A helical minibinder against a soluble adenylyl cyclase-like protein

A lone arginine sits among lysines, valines and tyrosines at the binding site of this target, a soluble adenylyl cyclase-like protein from Sphingobacteriaceae. Every structure and binding effect described here was computed, not measured.

Target: MKAQVQEKQVIEYLKEMREALLQEIKSIDKTIEGITGNKSNSLASLIPSSTGYTLESKANKKVLKPVENFDPHSKLDYKISYALTNVGQGFKEDILDVLQQAQPELDPYKLEKVVAVRLSYLLKNGFIEGRKIGRRFEYTLIGA

Starting binder, 64 residues: QSELERLKRQKRIVMEALFNILERFLDKYGKLYSKIEDKMFDELFKIYKAAEKYFDERIAEAAQ

The two are predicted to dock like this:
Amino acid sequence: MKAQVQEKQVIEYLKEMREALLQEIKSIDKTIEGITGNKSNSLASLIPSSTGYTLESKANKKVLKPVENFDPHSKLDYKISYALTNVGQGFKEDILDVLQQAQPELDPYKLEKVVAVRLSYLLKNGFIEGRKIGRRFEYTLIGA
Amino acid sequence: QSELERLKRQKRIVMEALFNILERFLDKYGKLYSKIEDKMFDELFKIYKAAEKYFDERIAEAAQ
């Protein structure tokens, strides 16, 4: 039997990567144990309950609303809403600058990558607006 | 039609789950202690991009 079903290929790829990440997490947990002398599952908490629960997201799928006050404990969508409220309209780089200033401890490498994919997702699903200016998109909140 | 809607729903569920995992890595600043976390983040980001490509291709095929 050939595993040529592309949906099956994606599922198997995700399973293999999940197993690799779990082994990495176990190795990290053992290192932390060795340093602290405690048993810890600290990195395992980065992975939600291991299976289908995370696939059934409880997140609201809705248009981003204006946010006037930054909350460092909020989800990225809320932070993006703040940044777009702050600039009115802006490119990805403008949003990143606002977020980096509001929360300087964020890793700029990871922030750029997650903001980039999230803006694309939000735009494609109609949760924000954007217009192409040259080779870049300028983003705004809907109805802003 | 119903296959297209099924694919879009599956994409939403999978991409949201993967994004939620990626988002957790924002809570830490990348330093020497976080090299293992950086490797984990990079592999998860590759999975995110691969899943996005898979669903976009399936959705484009179903829409024709």

The binder's first helix placed Glu16 against that arginine, the target's Arg118, and Phe19 and Leu26 against nearby nonpolar side chains. Its second helix presented Phe41, Phe45 and Tyr48. Each mutant was made from and compared with the baseline, the best design so far.

Mutant 1. Glu16→Tyr with Phe19→Val — predicted call: far worse. Binder Glu16 had formed a salt bridge with the target's Arg118 and a hydrogen bond with its Tyr121, while Phe19 lay against target Leu76, Val114, Val117 and Arg118. No reliable bound arrangement emerged. Losing the charge, the large ring or both could have been responsible.

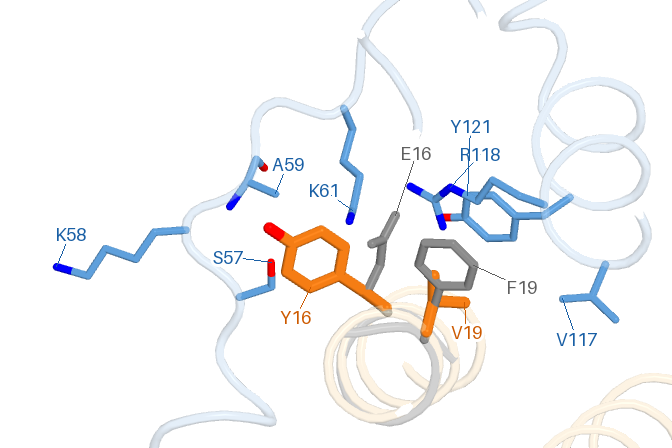
Glu16→Tyr and Phe19→Val on the baseline pose near target Val117, Arg118 and Tyr121, with old side chains gray, new ones orange and target residues blue. Here and below, any dashes link polar atoms that lie close in one sampled model; the description keeps to bonds found in a majority of the models.

Mutant 2. As far as binding the target goes, Glu37→His with Glu43→Leu was predicted to be beneficial. Neither glutamate had held a steady contact, and afterwards only His37 grazed the target, at Lys110. The binder shifted, gaining a salt bridge from Glu23 to target Lys75, a backbone hydrogen bond from Gly30 to target Asp107, and packing of Lys31 on target Glu105. Binder Leu26 lost touch with target Leu76. The benefit was probably indirect, and this mutant became the baseline.

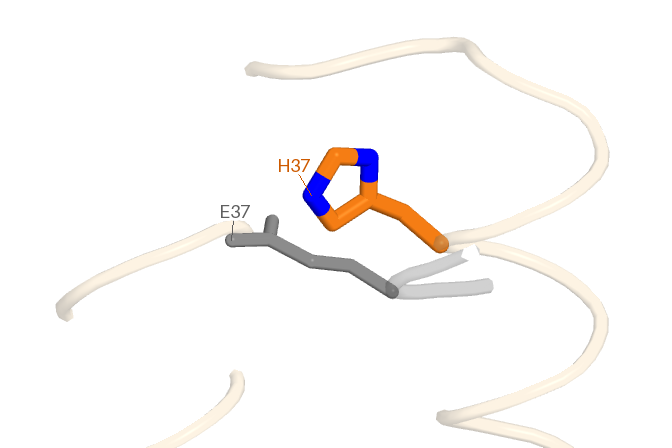
Glu37→His, with no target residue close enough to draw.

Mutant 3. If Lys49→Arg and Ala51→Leu were introduced, binding was expected to weaken. Arginine brushed the target's Val117 just as lysine had, and leucine made a glancing new contact with target Leu14. The binder moved, but these marginal contacts did not explain the decline.

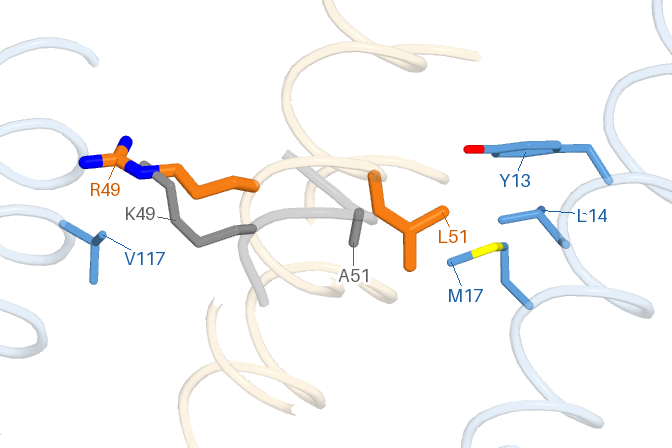
Lys49→Arg and Ala51→Leu near target Tyr13, Leu14, Met17 and Val117.

Mutant 4. Phe19→Lys with Phe45→Leu — computed call: much worse. The model could no longer place the binder with confidence. Position 19 now offered a charge to the target's Leu76, Val114 and Val117, a poor chemical match. Binder Phe45, which had covered target Lys113 and Val117, also became smaller, so the blame could not be divided.

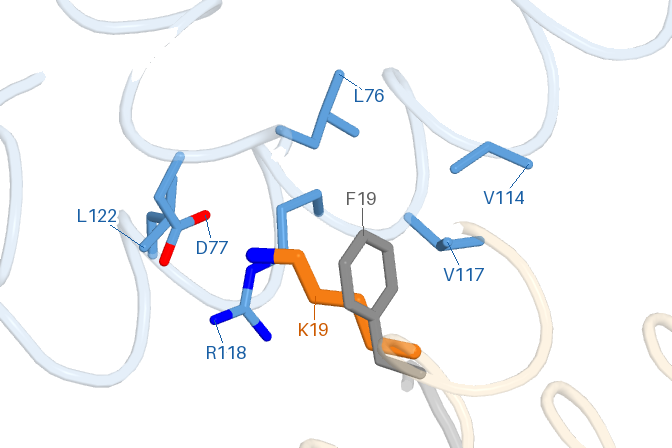
Phe19→Lys on the baseline pose beside target Leu76, Val114, Val117 and Arg118.

Mutant 5. For binding, Ile13→Gln with Phe19→Lys was predicted to be severely detrimental, leaving no dependable pose. Binder Ile13 had no stable target contact in this baseline, which made the lysine the likelier cause. Its charge would be costly to bury, especially beside the target's positive Arg118.

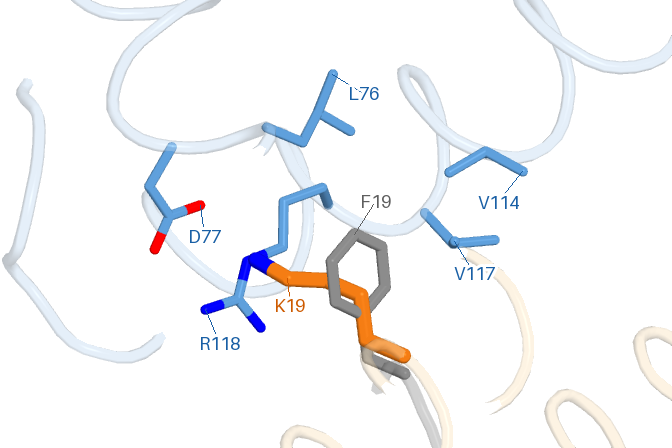
Phe19→Lys on the baseline pose among target Leu76, Asp77, Val114, Val117 and Arg118.

Mutant 6. With Phe19→Gln and Glu23→Lys introduced, modelled binding weakened greatly and the docking became uncertain. Binder Glu23 had paired with the target's Lys75 and hydrogen-bonded to the backbone of its Leu76; lysine would put like charges together. Glutamine, although neutral, also lacked Phe19's broad nonpolar face. Either loss might have sufficed.

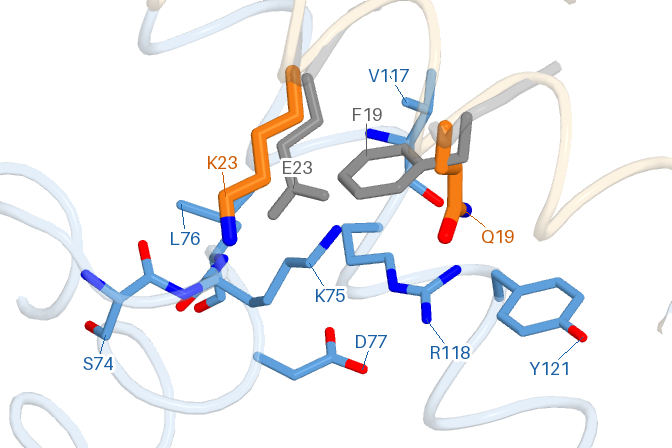
Phe19→Gln and Glu23→Lys on the baseline pose near target Lys75, Leu76 and Arg118.

Mutant 7. Arg24→Thr with Ala51→Leu — predicted call: worse. Neither position touched the target steadily, before or after. The binder shifted, however, and its loop lost the hydrogen bonds from Gly30 and Tyr33 to target Asp107, along with Lys31's packing on target Glu105. That loosening may have contributed. Ala51→Leu had also appeared in mutant 3, making it a suspect.

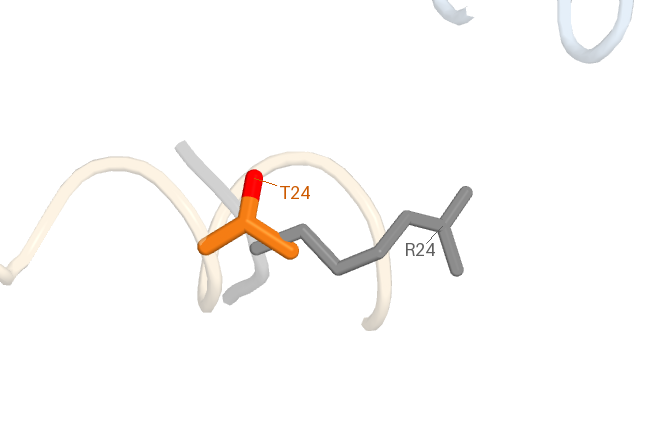
Arg24→Thr, with no target residue within drawing range.

Mutant 8. As far as binding goes, Leu26→Arg with Tyr48→Leu was computed to be highly detrimental, and no convincing complex formed. Binder Leu26 had nestled against the target's Lys110, Leu111 and Val114, where arginine would plausibly suffer both burial and repulsion. Replacing Tyr48 also removed a ring from target Val117.

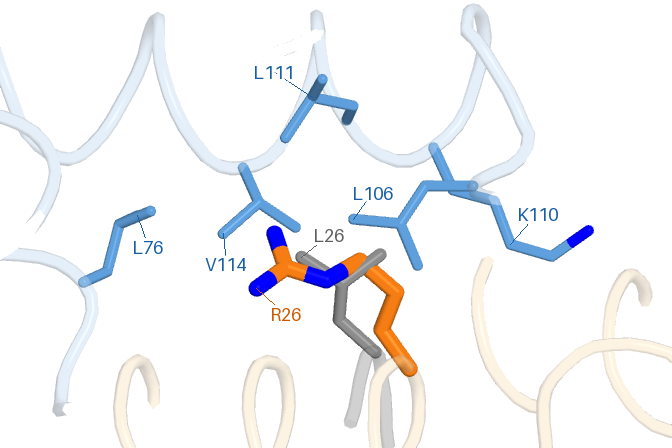
Leu26→Arg on the baseline pose near target Leu76, Lys110, Leu111 and Val114.

Mutant 9. If Ala17→His and Glu52→Phe were introduced, binding was expected to weaken sharply. Histidine reached the target's Pro48, where alanine had made no lasting contact. Phenylalanine only skimmed target Lys124 and lacked the complementary charge of glutamate, whose own contact had been faint. Binder Tyr33 lost its hydrogen bond to target Asp107. These small differences hardly accounted for so large a drop.

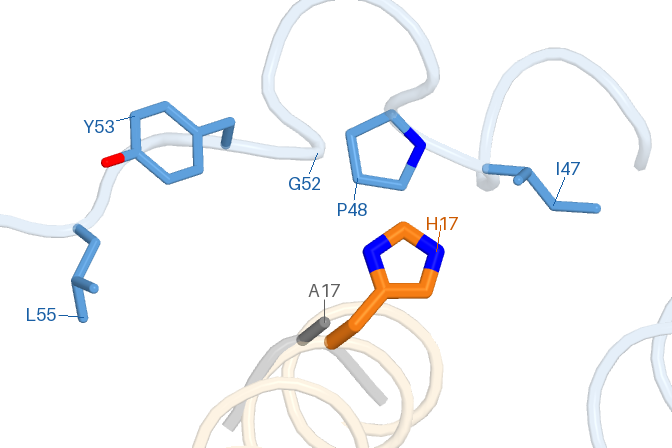
Ala17→His near target Ile47, Pro48, Tyr53 and Leu55.

Mutant 10. Phe19→Asp with Phe55→Val — modelled call: far worse, without a trustworthy pose. Binder Phe55 had not been a steady target contact. Aspartate might in principle have paired with the target's Arg118, but it could not cover the neighbouring leucine and valines. Valine, lysine, glutamine and aspartate had now all accompanied a collapse, suggesting that position 19 needed a large hydrophobic side chain.

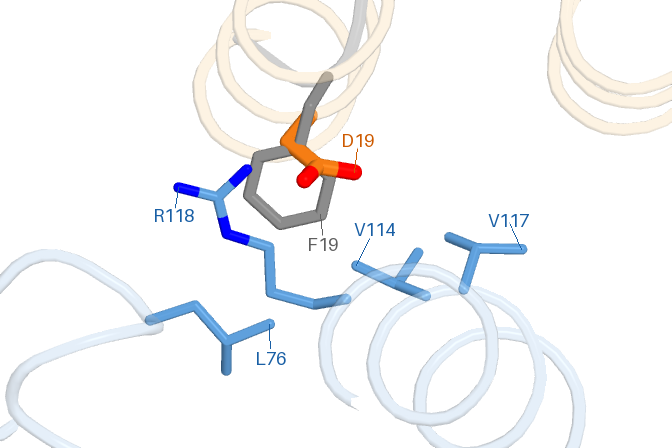
Phe19→Asp on the baseline pose beside target Leu76, Val114, Val117 and Arg118.

Mutant 11. In terms of binding, Phe41→Glu with Asp42→Ser was predicted to be strongly detrimental. Binder Phe41 had spread across the target's Tyr109, Lys110, Lys113 and Val114, whereas glutamate merely grazed Lys110 and Val114. Serine lost Asp42's hydrogen bond to target Tyr109. The binder shifted, and its Phe25 left target Lys110. The target's lysines apparently served partly as packing surfaces, through their hydrocarbon stems, and an opposite charge was no substitute for a ring.

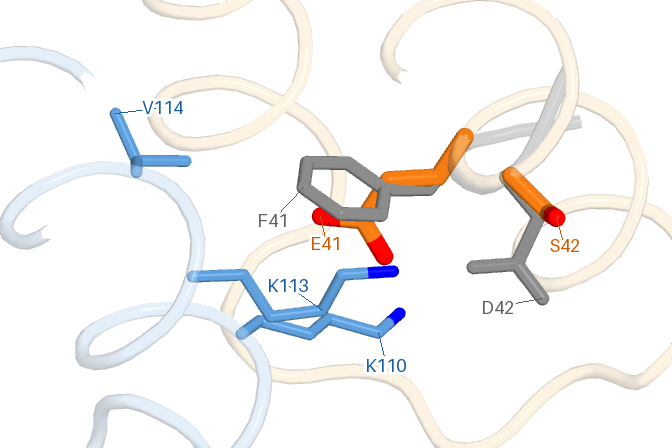
Phe41→Glu and Asp42→Ser near target Lys110, Lys113 and Val114.

Mutant 12. With Asp27→Asn and Phe45→Trp introduced, computed binding weakened greatly. Asparagine hydrogen-bonded to the target's Lys79, which aspartate had only brushed, and tryptophan kept Phe45's contacts with target Lys113 and Val117. Yet the binder moved and its Phe25 came off target Lys110. The bulkier ring may have disturbed the fit, or the lost negative charge may have mattered.

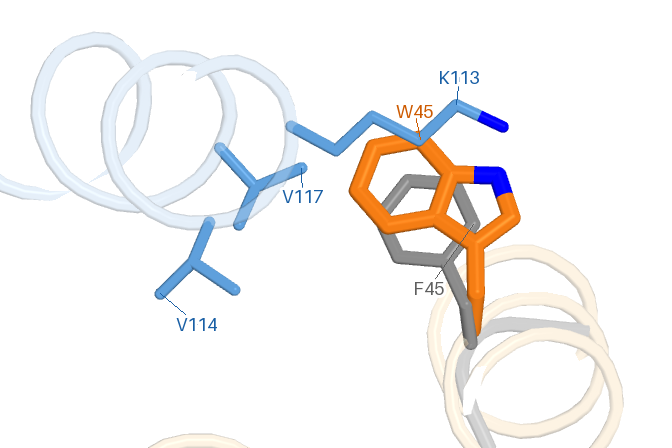
Phe45→Trp beside target Lys113, Val114 and Val117.

Mutant 13. Arg12→Lys with Tyr33→Asn — predicted call: better. Binder Arg12 had rested on the target's Phe127; lysine lightly touched target Ala59, Tyr121 and Asn125 instead. Asparagine gave up Tyr33's packing and hydrogen bond at target Asp107, so that bond was evidently dispensable. The pose shifted, but the contacts did not explain the gain. Both changes were carried into the new baseline.

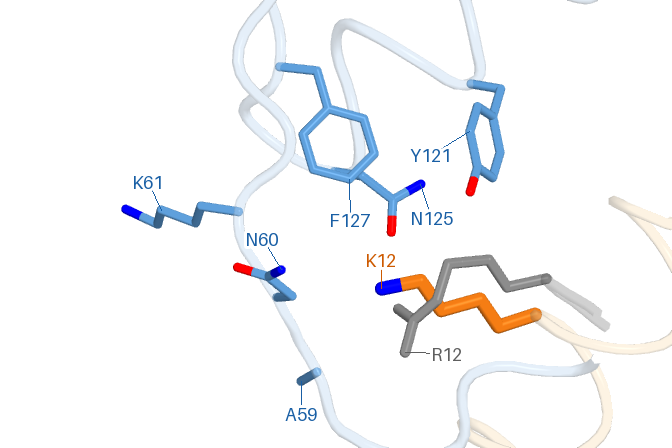
Arg12→Lys near target Ala59, Tyr121, Asn125 and Phe127.

Mutant 14. As far as binding goes, His37→Tyr with Leu43→Lys was predicted to be neutral. Tyrosine traded histidine's faint contact with target Lys110 for packing on target Ile32. Lysine formed a salt bridge with target Glu24, where leucine had held no contact. Binder Arg6 and Tyr29 also found partners, target Glu7 and Asn41. These additions outside the main site brought no net benefit, and the baseline stayed.

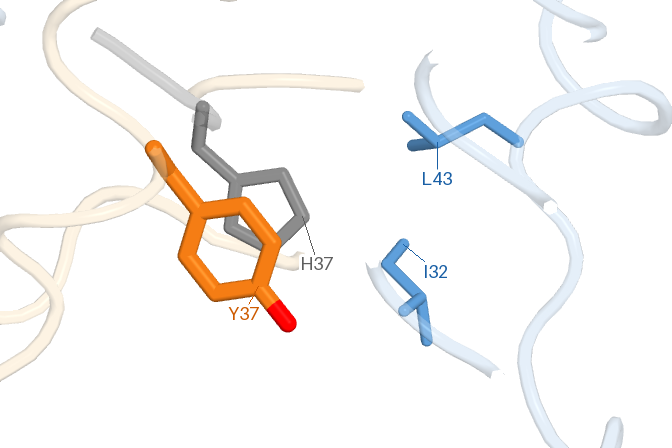
His37→Tyr near the target's Ile32 and Leu43.

Mutant 15. If Lys49→His and Ala51→Phe were introduced, binding was expected to weaken. Histidine grazed the target's Val117 as lysine had, and phenylalanine found no steady partner. In the shifted pose, binder Phe45 gained target Val114 and Glu52 paired with target Lys124, but Phe19 lost target Val117 and Phe41 lost target Tyr109. As in mutants 3 and 7, enlarging Ala51 coincided with a displaced binder.

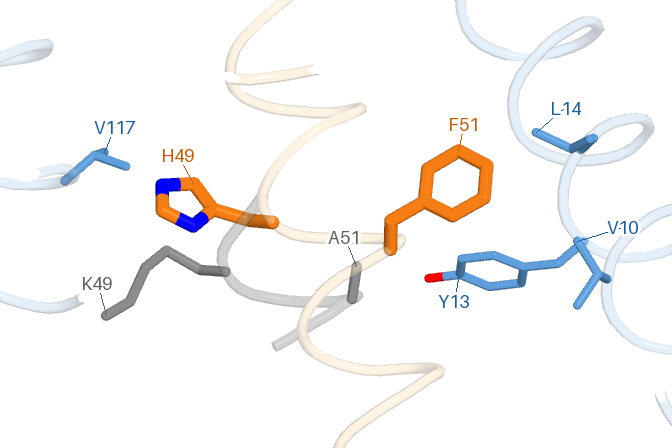
Lys49→His and Ala51→Phe near target Val10, Tyr13, Leu14 and Val117.

Mutant 16. Phe41→Tyr with Leu43→Ala — computed call: far worse. Tyrosine still packed on the target's Lys110, Lys113 and Val114 and added backbone hydrogen bonds there, but it lost target Tyr109. The binder shifted, and its Glu52 paired with target Lys124. Neither residue at position 43 contacted the target steadily, so the likelier cause was a hydroxyl forced into a snug, largely nonpolar contact.

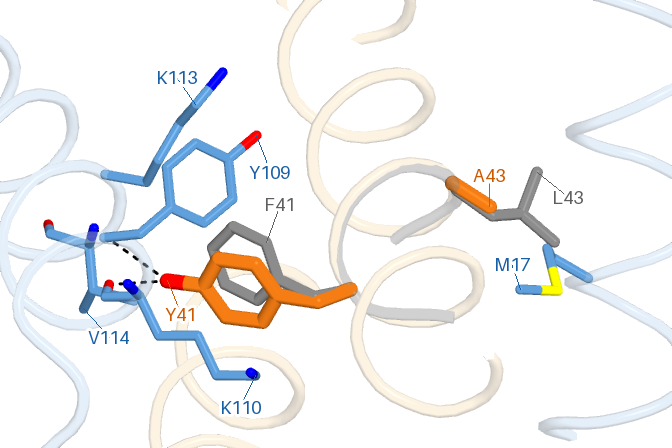
Phe41→Tyr and Leu43→Ala near target Tyr109, Lys110, Lys113 and Val114.

The best design was mutant 13, carrying Arg12→Lys, Tyr33→Asn, Glu37→His and Glu43→Leu. It had a confidently modelled interface and was predicted to bind far better than the starting binder.

Final binder: QSELERLKRQKKIVMEALFNILERFLDKYGKLNSKIHDKMFDLLFKIYKAAEKYFDERIAEAAQ

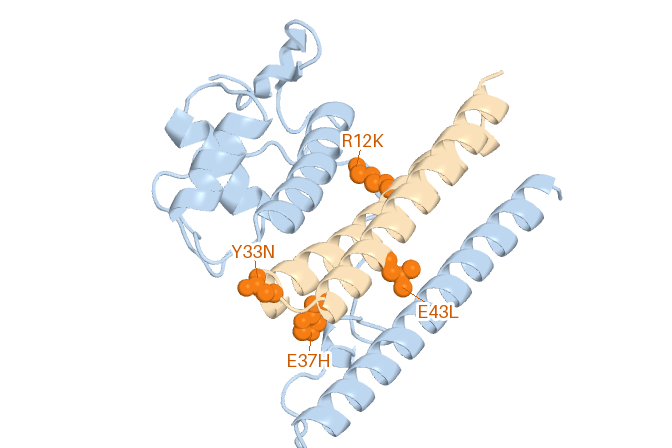
The final complex, with the target pale blue, the binder pale orange and side chains differing from the start as orange spheres.

The predictions favored a binder that covered the target's Leu76, Leu111, Val114, Val117 and nearby lysine stems with nonpolar side chains: phenylalanine at 19, 41 and 45 and leucine at 26, flanked by Phe25 and Tyr48. Around that core, the favored design kept binder Glu16 at target Tyr121, Glu23 at Lys75, Asp38 at Lys110 and Asp42 at Tyr109, with the Gly30 backbone bonded to target Asp107.

They argued against charged or smaller residues in the core, tyrosine at 41, tryptophan at 45, lysine at 23 and bulk at 51, although every change was tested alongside another. The predicted gains came from peripheral changes that left the core side chains in place.